# Swapping residues in an antibody against a DUF2442 domain-containing protein

Target, from Alphaproteobacteria: MHPDVITVDVLEGYALLLTFANGEKRIFSVEPYLDRGIFRELRDPAYFRSVRAISGFVSWPHEQDFSPDTLYLKSVPATLPKALP

Starting Fv (heavy chain H:, light chain L:, each numbered sequentially): VH: EVQLQESGPGLVKPSETLSLTCTVSGDLISIFPLNWIRQPPGRALEWMGYIMYSGITDYSLSLRSRITISRDTSKNQYSLRLSSVTAADTAMYYCALVINGRRIKDYWGQGTTVTVSS VL: DIVLTQSPSSLSASVGDRVTITCRASESLSFMGLNYLHWFQQKPGKAPKLLIYLASKLQSGVPSRFSGSGSGTDFTLTISSLQPEDFATYYCQQDESVPLTFGQGTKLEIK

Structure prediction before any mutation:
């Protein structure tokens, strides 16, 4: 069980900045999904920006959904550069 | 409620450009893709392409070199242009707002017949 | 292009019969838990009408005698008790990937 998504912010290049309930921030790319099924609609920039975090999922108005497990497992840390010492 | 109506010349000469218009009326200026679909007499339905509200298009590979789909945002109108037509392009032409995954859309125009003949 | 092959190409049946039409896809239509296969009915001179979406979901206003099943590459449309108004041509259609494609159609004639 991975933590729920609390907030989502839109980044350039069809990427999402996710804040998880455990405090982690991660970047999730939507690009691998954009040519398949209902996810093709996300290519519209205005529609892409309508994303919301709902009940721990990321969702768009026409029910393109990503679960917190998918979002966590397929994202990368959005951490600031680590201080050396 | 959404209504779609195709219009344009019913007869086009070989080698010329087929040009059709789809007029959309009703509650929803669609945020779904507007599709052009044709059906030659007695034959199966053929998807030609679509255009999104933003202007993004996808076309069938067999038509890609000859097809342009465009939108006039000021008029809620969509255009189909198919260049260099032959008798093989004779068909009933439909515009349609068709299924988008979990959201159900099934709006079709009544269709317009285009005959390619000298 | 994903090719959809329907079987049979045509059939005749009597009112009250159970009718089954199949659609086989050249590639899987399954993506993220959904099967992107839809069924349409078309009567002569009219635009197609959606019956079943996402393989198995019944469109509003469509009689419950219509049902769909299947996943991946193999799909079935069933009419449980054929009615006179079901005389039509039936198409499967996929929107998993571009280009969107239709099956070649199945013409249903009522004896």
């Amino acid at each position: 069980m991975h933590p729920d998504v609390i907030t989502v912010d839109v980044l350039e290049g069809y990427a999402l900045l996710l804040t998880f309930a455990n405090g982690e921030k991660r970047i999730f790319s939507v690009e691998p999904y954009l040519d398949r099924g209902i996810f093709r609609e996300l290519r519209d920039p205005a529609y892409f920006r309508s994303v919301r975090a709902i009940s721990g999922f990321v969702s768009w108005p026409h029910e393109q959904d990503f679960s917190p497990d998918t979002l966590y497992l397929k994202s990368v840390p959005a951490t600031l550069p680590k201080a050396l010492p | 409620e959404v209504q779609l109506q195709e219009s344009g010349p019913g007869l086009v000469k070989p080698s010329e450009t087929l040009s059709l218009t789809c007029t959309v009326s009703g509650d929803l200026i669609s945020i779904f893709p507007l599709n052009w679909i044709r059906q030659p007499p007695g034959r199966a339905l053929e998807w030609m392409g679509y255009i999104m509200y933003s202007g993004i298009t996808d076309y069938s590979l067999s038509l890609r070199s000859r097809i342009t789909i465009s939108r006039d945002t000021s008029k809620n109108q969509y255009s189909l242009r198919l260049s260099s037509v032959t008798a093989a392009d004779t068909a009933m032409y439909y515009c349609a707002l068709v299924i988008n995954g979990r959201r159900i859309k099934d709006y079709w125009g009544q269709g317009t017949t285009v005959t390619v003949s000298s | 292009d994903i090719v959809l092959t329907q079987s049979p190409s045509s059939l005749s049946a009597s009112v009250g019969d159970r009718v089954t039409i199949t659609c086989r896809a050249s590639e899987s239509l399954s993506f993220m838990g959904l099967n992107y296969l839809h069924w349409f009915q078309q009567k002569p001179g009219k635009a197609p009408k959606l019956l079943i979406y996402l393989a198995s979901k019944l469109q509003s206003g469509v009689p419950s005698r219509f049902s769909g099943s299947g996943s991946g590459t193999d799909f079935t449309l069933t009419i449980s008790s054929l009615q006179p108004e079901d005389f039509a041509t039936y198409y499967c259609q996929q929107d998993e990937s571009v280009p969107l494609t239709f099956g070649q159609g199945t013409k249903l004639e009522i004896k």

Every structure and effect here comes from a computed prediction, not a measurement.

## 1. H:Met52 to His

Problem: H:Met52, in CDR-H2, rests against target Arg40. Would histidine be considered an affinity-maturing change?

Solution: No, predicted affinity erodes severely. The mutant has no reliable pose to inspect, but a rigid, polar ring may fit poorly where flexible methionine lay. The starting design remains the running best.

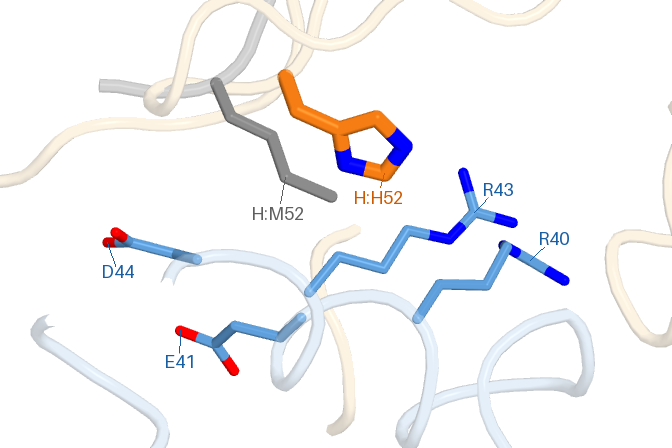
H:Met52 to His (old side chain gray, new orange) beside target Arg40, Glu41, Arg43 and Asp44 (blue). Only one of the repeated predictions is pictured each time, with dashes for its possible hydrogen bonds; the text counts only contacts that most of the models share.

## 2. L:Tyr36 to Trp

Problem: L:Tyr36, in CDR-L1, contacts target Gly37 and Ile38 and hydrogen-bonds to the Ile38 backbone. Would you expect tryptophan to destabilise the complex?

Solution: Yes, the modelled complex is likely destabilised. Tryptophan keeps the packing but loses the hydrogen bond, suggesting that tyrosine's hydroxyl matters. H:Arg103 also leaves target His62. Tyrosine stays.

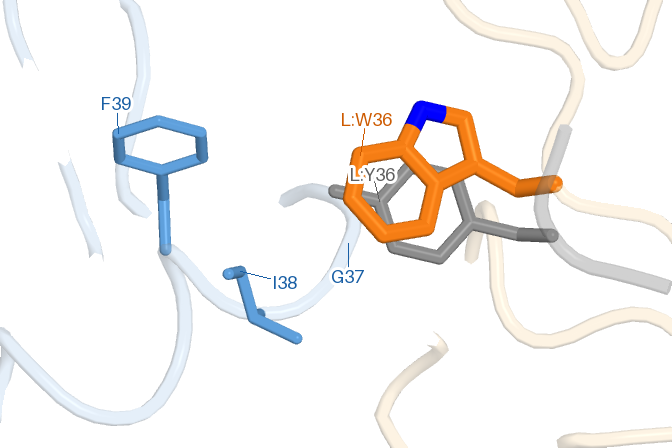
L:Tyr36 to Trp, with target Gly37, Ile38 and Phe39.

## 3. H:Ser54 to Asp

Problem: H:Ser54, in CDR-H2, sits against target Asp44. Judge the aspartate mutant: does predicted binding drop?

Solution: Yes, it drops sharply, and no dependable pose emerges. The site may be too tight for a larger side chain, with repulsion from Asp44 perhaps adding to the cost. Serine stays.

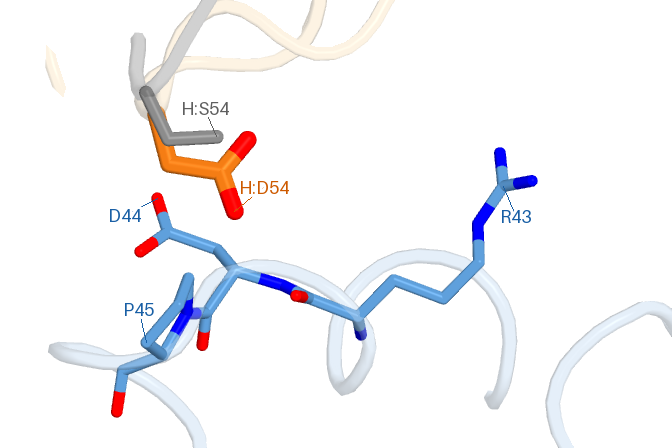
H:Ser54 to Asp, overlaid on the earlier pose, with target Arg43, Asp44 and Pro45.

## 4. L:Leu34 to Arg

Problem: L:Leu34, in CDR-L1, only grazes target Ile38. Is arginine a neutral change for binding?

Solution: No, it is predicted to be beneficial. Arginine hydrogen-bonds to the backbone of target Glu63, probably helped by its long reach. H:Tyr53 and H:Ser54 also gain hydrogen bonds to target Asp44, although H:Arg102 loses its salt bridge to target Asp65. This mutant becomes the running best.

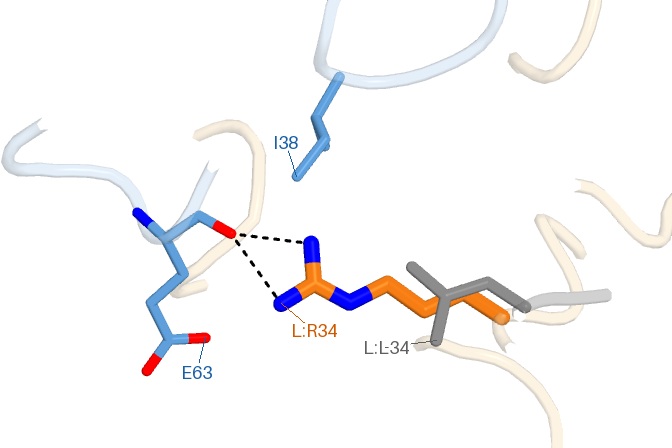
L:Leu34 to Arg, with target Ile38 and Glu63.

## 5. L:Arg34 to Gly

Problem: L:Arg34 now bonds to the target's Glu63 backbone. Does a glycine mutant gain or lose affinity?

Solution: It loses predicted affinity. Glycine makes no lasting target contact, which supports the idea that arginine's hydrogen bond is useful. Arginine stays.

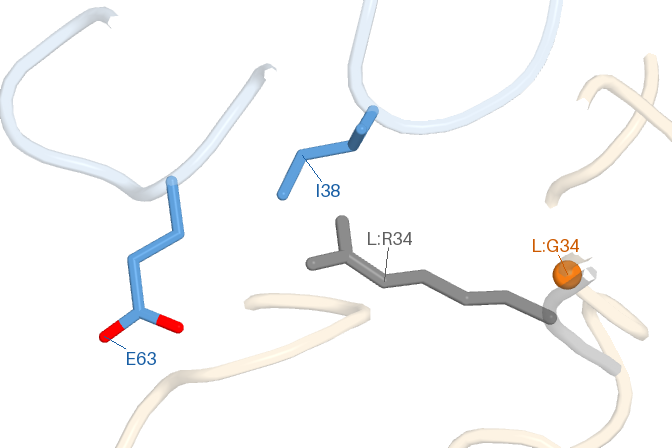
L:Arg34 to Gly, with target Ile38 and Glu63.

## 6. H:Tyr53 to Asn

Problem: H:Tyr53, in CDR-H2, hydrogen-bonds through its backbone to target Asp44. Tighter or looser binding with asparagine?

Solution: Neither, really, in the prediction. Asparagine only brushes Asp44, and H:Ser54 trades its hydrogen bonds there for packing. A new bond from H:Arg102 to target His62 may compensate. The running best keeps tyrosine.

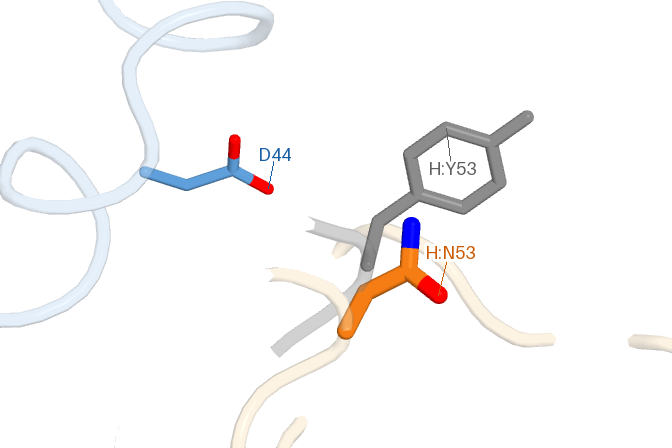
H:Tyr53 to Asn, with target Asp44.

## 7. H:Ser54 to Arg

Problem: In the running best, H:Ser54 hydrogen-bonds to target Asp44 through both backbone and side chain. Would arginine mature affinity?

Solution: No, computed affinity erodes steeply, and the pose is uncertain. Both charges have now fared badly here, so size is the likelier obstacle. Serine stays.

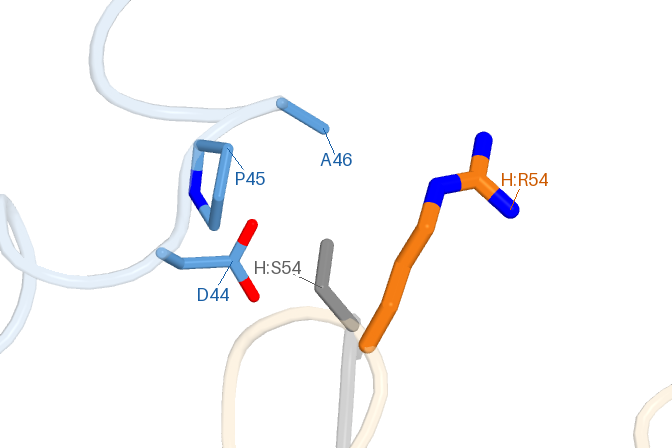
H:Ser54 to Arg, overlaid on the earlier pose, with target Asp44, Pro45 and Ala46.

## 8. L:Ser30 to Thr

Problem: L:Ser30, in CDR-L1, makes glancing contact with target Arg36. Would you expect threonine to destabilise the complex?

Solution: No, predicted stability stays about the same. Threonine is equally peripheral, so its extra methyl probably has little to meet. The swap is not carried forward.

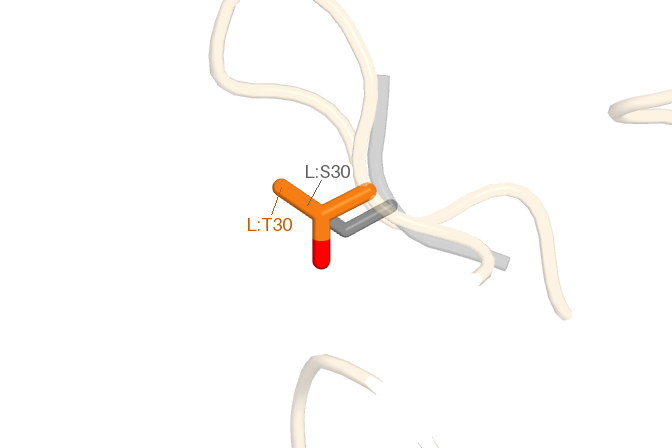
L:Ser30 to Thr, with no target residue near enough to draw.

## 9. H:Ile56 to Phe

Problem: H:Ile56, in CDR-H2, lies against target Arg43. Judge the phenylalanine mutant: does binding drop?

Solution: Yes, modelled binding drops a long way. Phenylalanine still meets Arg43, so the contacts do not explain the loss; the ring may simply be too bulky. Isoleucine stays.

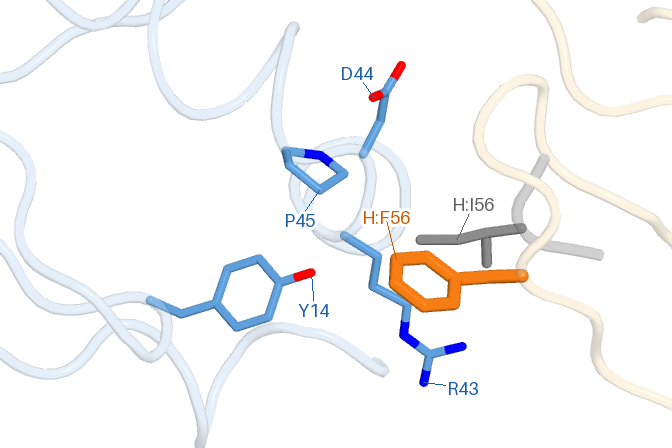
H:Ile56 to Phe, with target Tyr14, Arg43, Asp44 and Pro45.

## 10. H:Ile31 to Tyr

Problem: H:Ile31, in CDR-H1, only skims target Glu41 and His62 in the running best. Is tyrosine a neutral change?

Solution: No, it is computed to be beneficial. Tyrosine settles against target Ala46 and Tyr47, its ring apparently covering a helical patch that isoleucine leaves unused. This mutant becomes the running best, retaining L:Arg34.

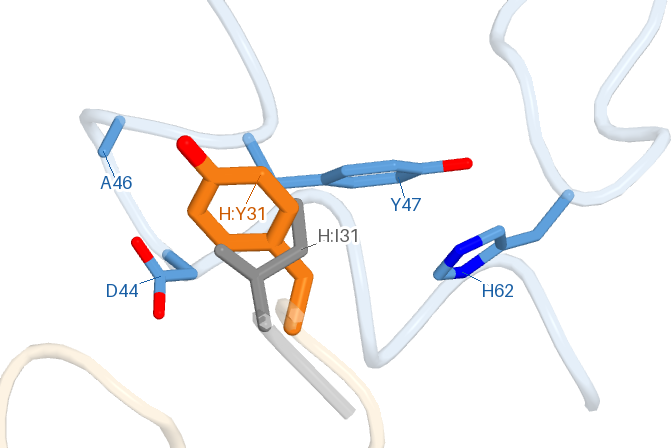
H:Ile31 to Tyr, with target Asp44, Ala46, Tyr47 and His62.

## 11. H:Ser54 to Thr

Problem: H:Ser54 still hydrogen-bonds to target Asp44. Does a threonine mutant gain or lose affinity?

Solution: It loses a great deal of predicted affinity. Threonine touches Asp44 but forms neither of serine's bonds. Even one added methyl seems to crowd this site, consistent with the aspartate and arginine mutants. Serine stays.

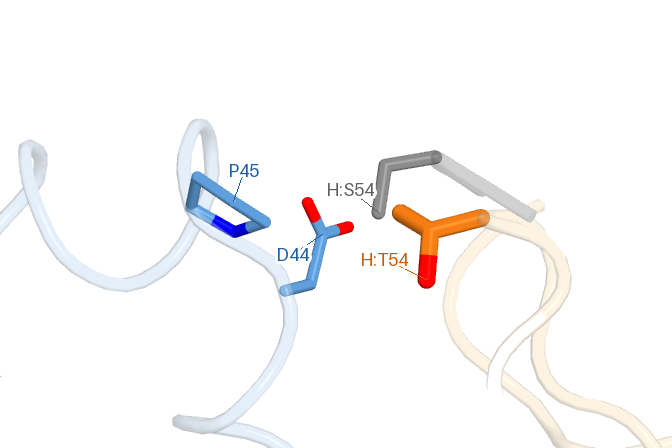
H:Ser54 to Thr, with target Asp44 and Pro45.

## 12. H:Pro33 to Arg

Problem: H:Pro33, in CDR-H1, nestles against target Glu41. Tighter or looser binding with arginine?

Solution: Much looser, the prediction says. Instead of pairing with Glu41, arginine lands near the like charge of target Arg40, and H:Phe32 parts from target His62. Repulsion and the loss of proline's rigidity may both contribute. Proline stays.

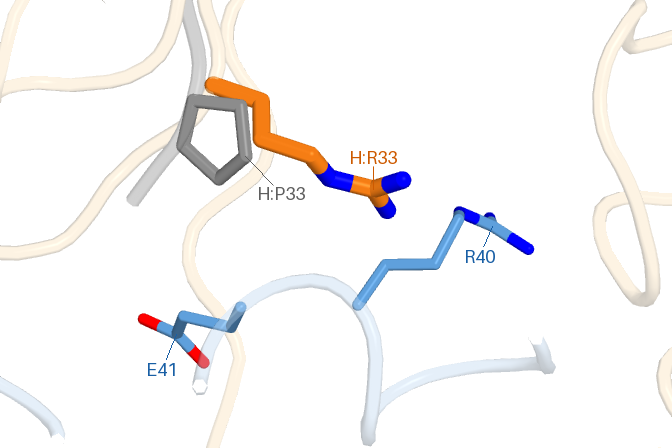
H:Pro33 to Arg, with target Arg40 and Glu41.

## 13. L:Glu96 to Gln

Problem: L:Glu96, in CDR-L3, forms a salt bridge with target Arg36, while its backbone bonds to target Gly37 and Arg40. Would glutamine mature affinity?

Solution: No, predicted affinity stays roughly flat. Glutamine replaces the salt bridge with packing and keeps the backbone bonds, so the charge seems dispensable. The running best keeps glutamate.

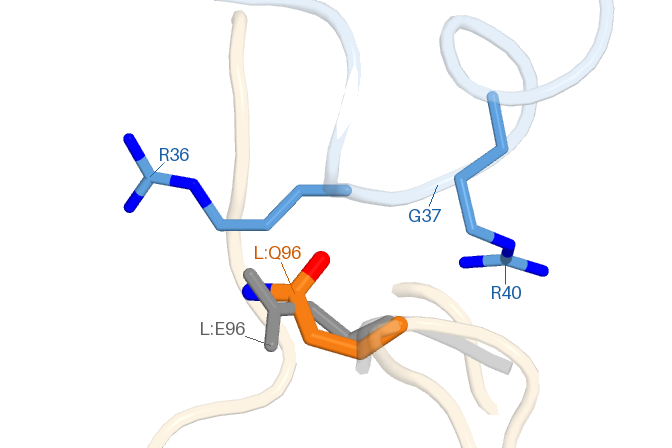
L:Glu96 to Gln, with target Arg36, Gly37 and Arg40.

## 14. L:Tyr36 to Trp

Problem: With L:Arg34 and H:Tyr31 present, L:Tyr36 still contacts target Gly37 and Ile38 and bonds to the Ile38 backbone. Would you expect tryptophan to destabilise this complex?

Solution: Yes, the modelled complex is likely destabilised, this time severely. Tryptophan additionally reaches target Phe39 but again lacks the hydrogen bond, for which extra packing seems a poor substitute. Tyrosine stays.

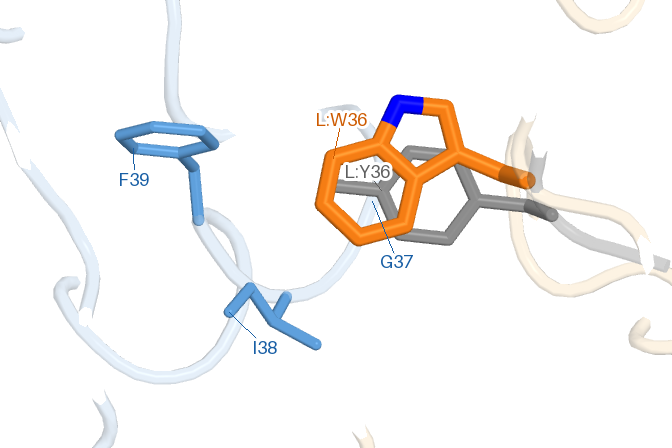
L:Tyr36 to Trp, with target Gly37, Ile38 and Phe39.

## 15. H:Phe32 to Leu

Problem: H:Phe32, in CDR-H1, leans on target His62. Judge the leucine mutant: does binding drop?

Solution: Yes, predicted binding drops. Leucine still touches His62, so the contacts alone give no reason, though a flat aromatic ring may suit histidine better. Phenylalanine stays.

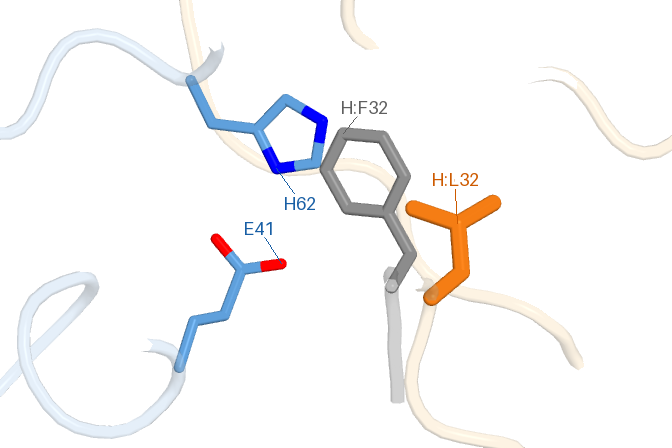
H:Phe32 to Leu, with target Glu41 and His62.

## 16. H:Asp58 to Tyr

Problem: H:Asp58, in CDR-H2, forms a salt bridge with target Arg43. Is tyrosine a neutral change?

Solution: No, it is predicted to be very detrimental. Tyrosine scarcely reaches Arg43, and H:Ser54 loses a hydrogen bond to target Asp44. Lost charge is a likely cause, though added bulk could also matter. Aspartate stays.

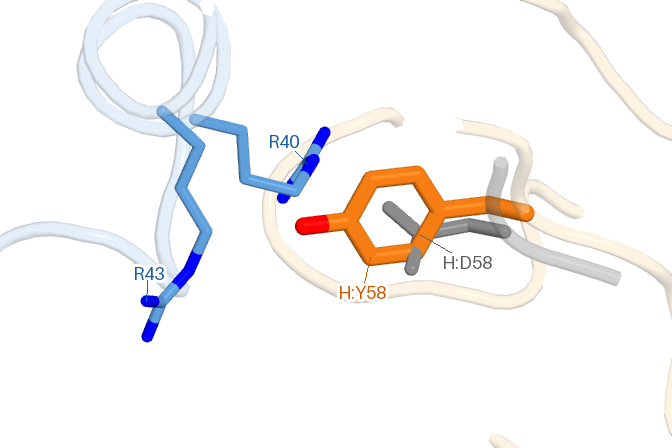
H:Asp58 to Tyr, with target Arg40 and Arg43.

## 17. H:Tyr50 to His

Problem: H:Tyr50, in CDR-H2, hydrogen-bonds to target Arg40 in the running best. Does a histidine mutant gain or lose affinity?

Solution: It loses computed affinity. Histidine only grazes target Arg43 and is probably too short to preserve the Arg40 bond. A new salt bridge between H:Arg102 and target Glu63 does not make up the difference. Tyrosine stays.

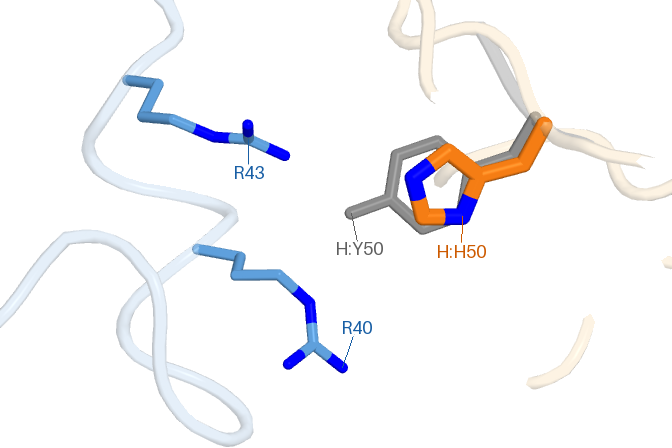
H:Tyr50 to His, with target Arg40 and Arg43.

## What this target wants from a binder

The best design overall is mutant 10, combining L:Leu34 to Arg with H:Ile31 to Tyr. It is predicted to bind far better than the start, with moderate confidence in the modelled interface.

Final sequence: VH: EVQLQESGPGLVKPSETLSLTCTVSGDLISYFPLNWIRQPPGRALEWMGYIMYSGITDYSLSLRSRITISRDTSKNQYSLRLSSVTAADTAMYYCALVINGRRIKDYWGQGTTVTVSS VL: DIVLTQSPSSLSASVGDRVTITCRASESLSFMGRNYLHWFQQKPGKAPKLLIYLASKLQSGVPSRFSGSGSGTDFTLTISSLQPEDFATYYCQQDESVPLTFGQGTKLEIK

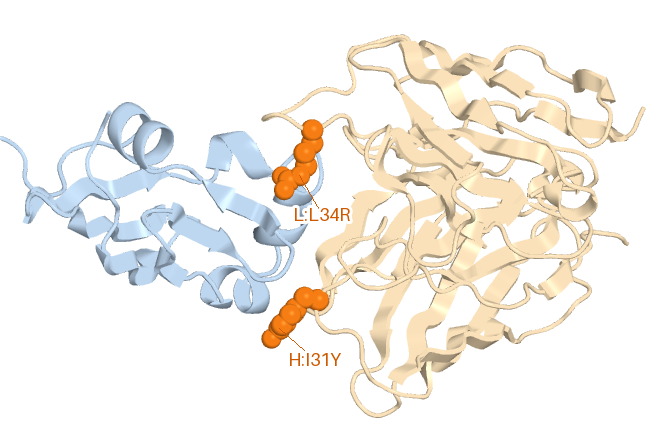
The final complex, target pale blue and binder pale orange, with changed side chains as orange spheres.

Around target Arg40 to Asp44, the predictions favor a close-fitting heavy chain: tyrosine at H:50 to bond with Arg40, flexible methionine at H:52, small serine at H:54, and isoleucine at H:56 with aspartate at H:58 to hold Arg43. They also favor proline at H:33, with aromatic rings at H:31 for target Ala46 and Tyr47 and at H:32 for target His62.

On the light chain, they favor side chains that hydrogen-bond to the target's backbone: tyrosine at L:36 for Ile38 and arginine at L:34 for Glu63. L:Phe31 and L:Met32 cover target aromatics including Phe39, while the CDR-L3 backbone bonds to target Gly37 and Arg40, though these contributions are not tested directly.

The predictions argue against extra bulk at H:54, H:56 or L:36, positive charge at H:33, and trading the H:58 acid for a ring. The swaps tried at H:53, L:30 and L:96 make little difference, and both gains come from positions that hardly touch the target beforehand.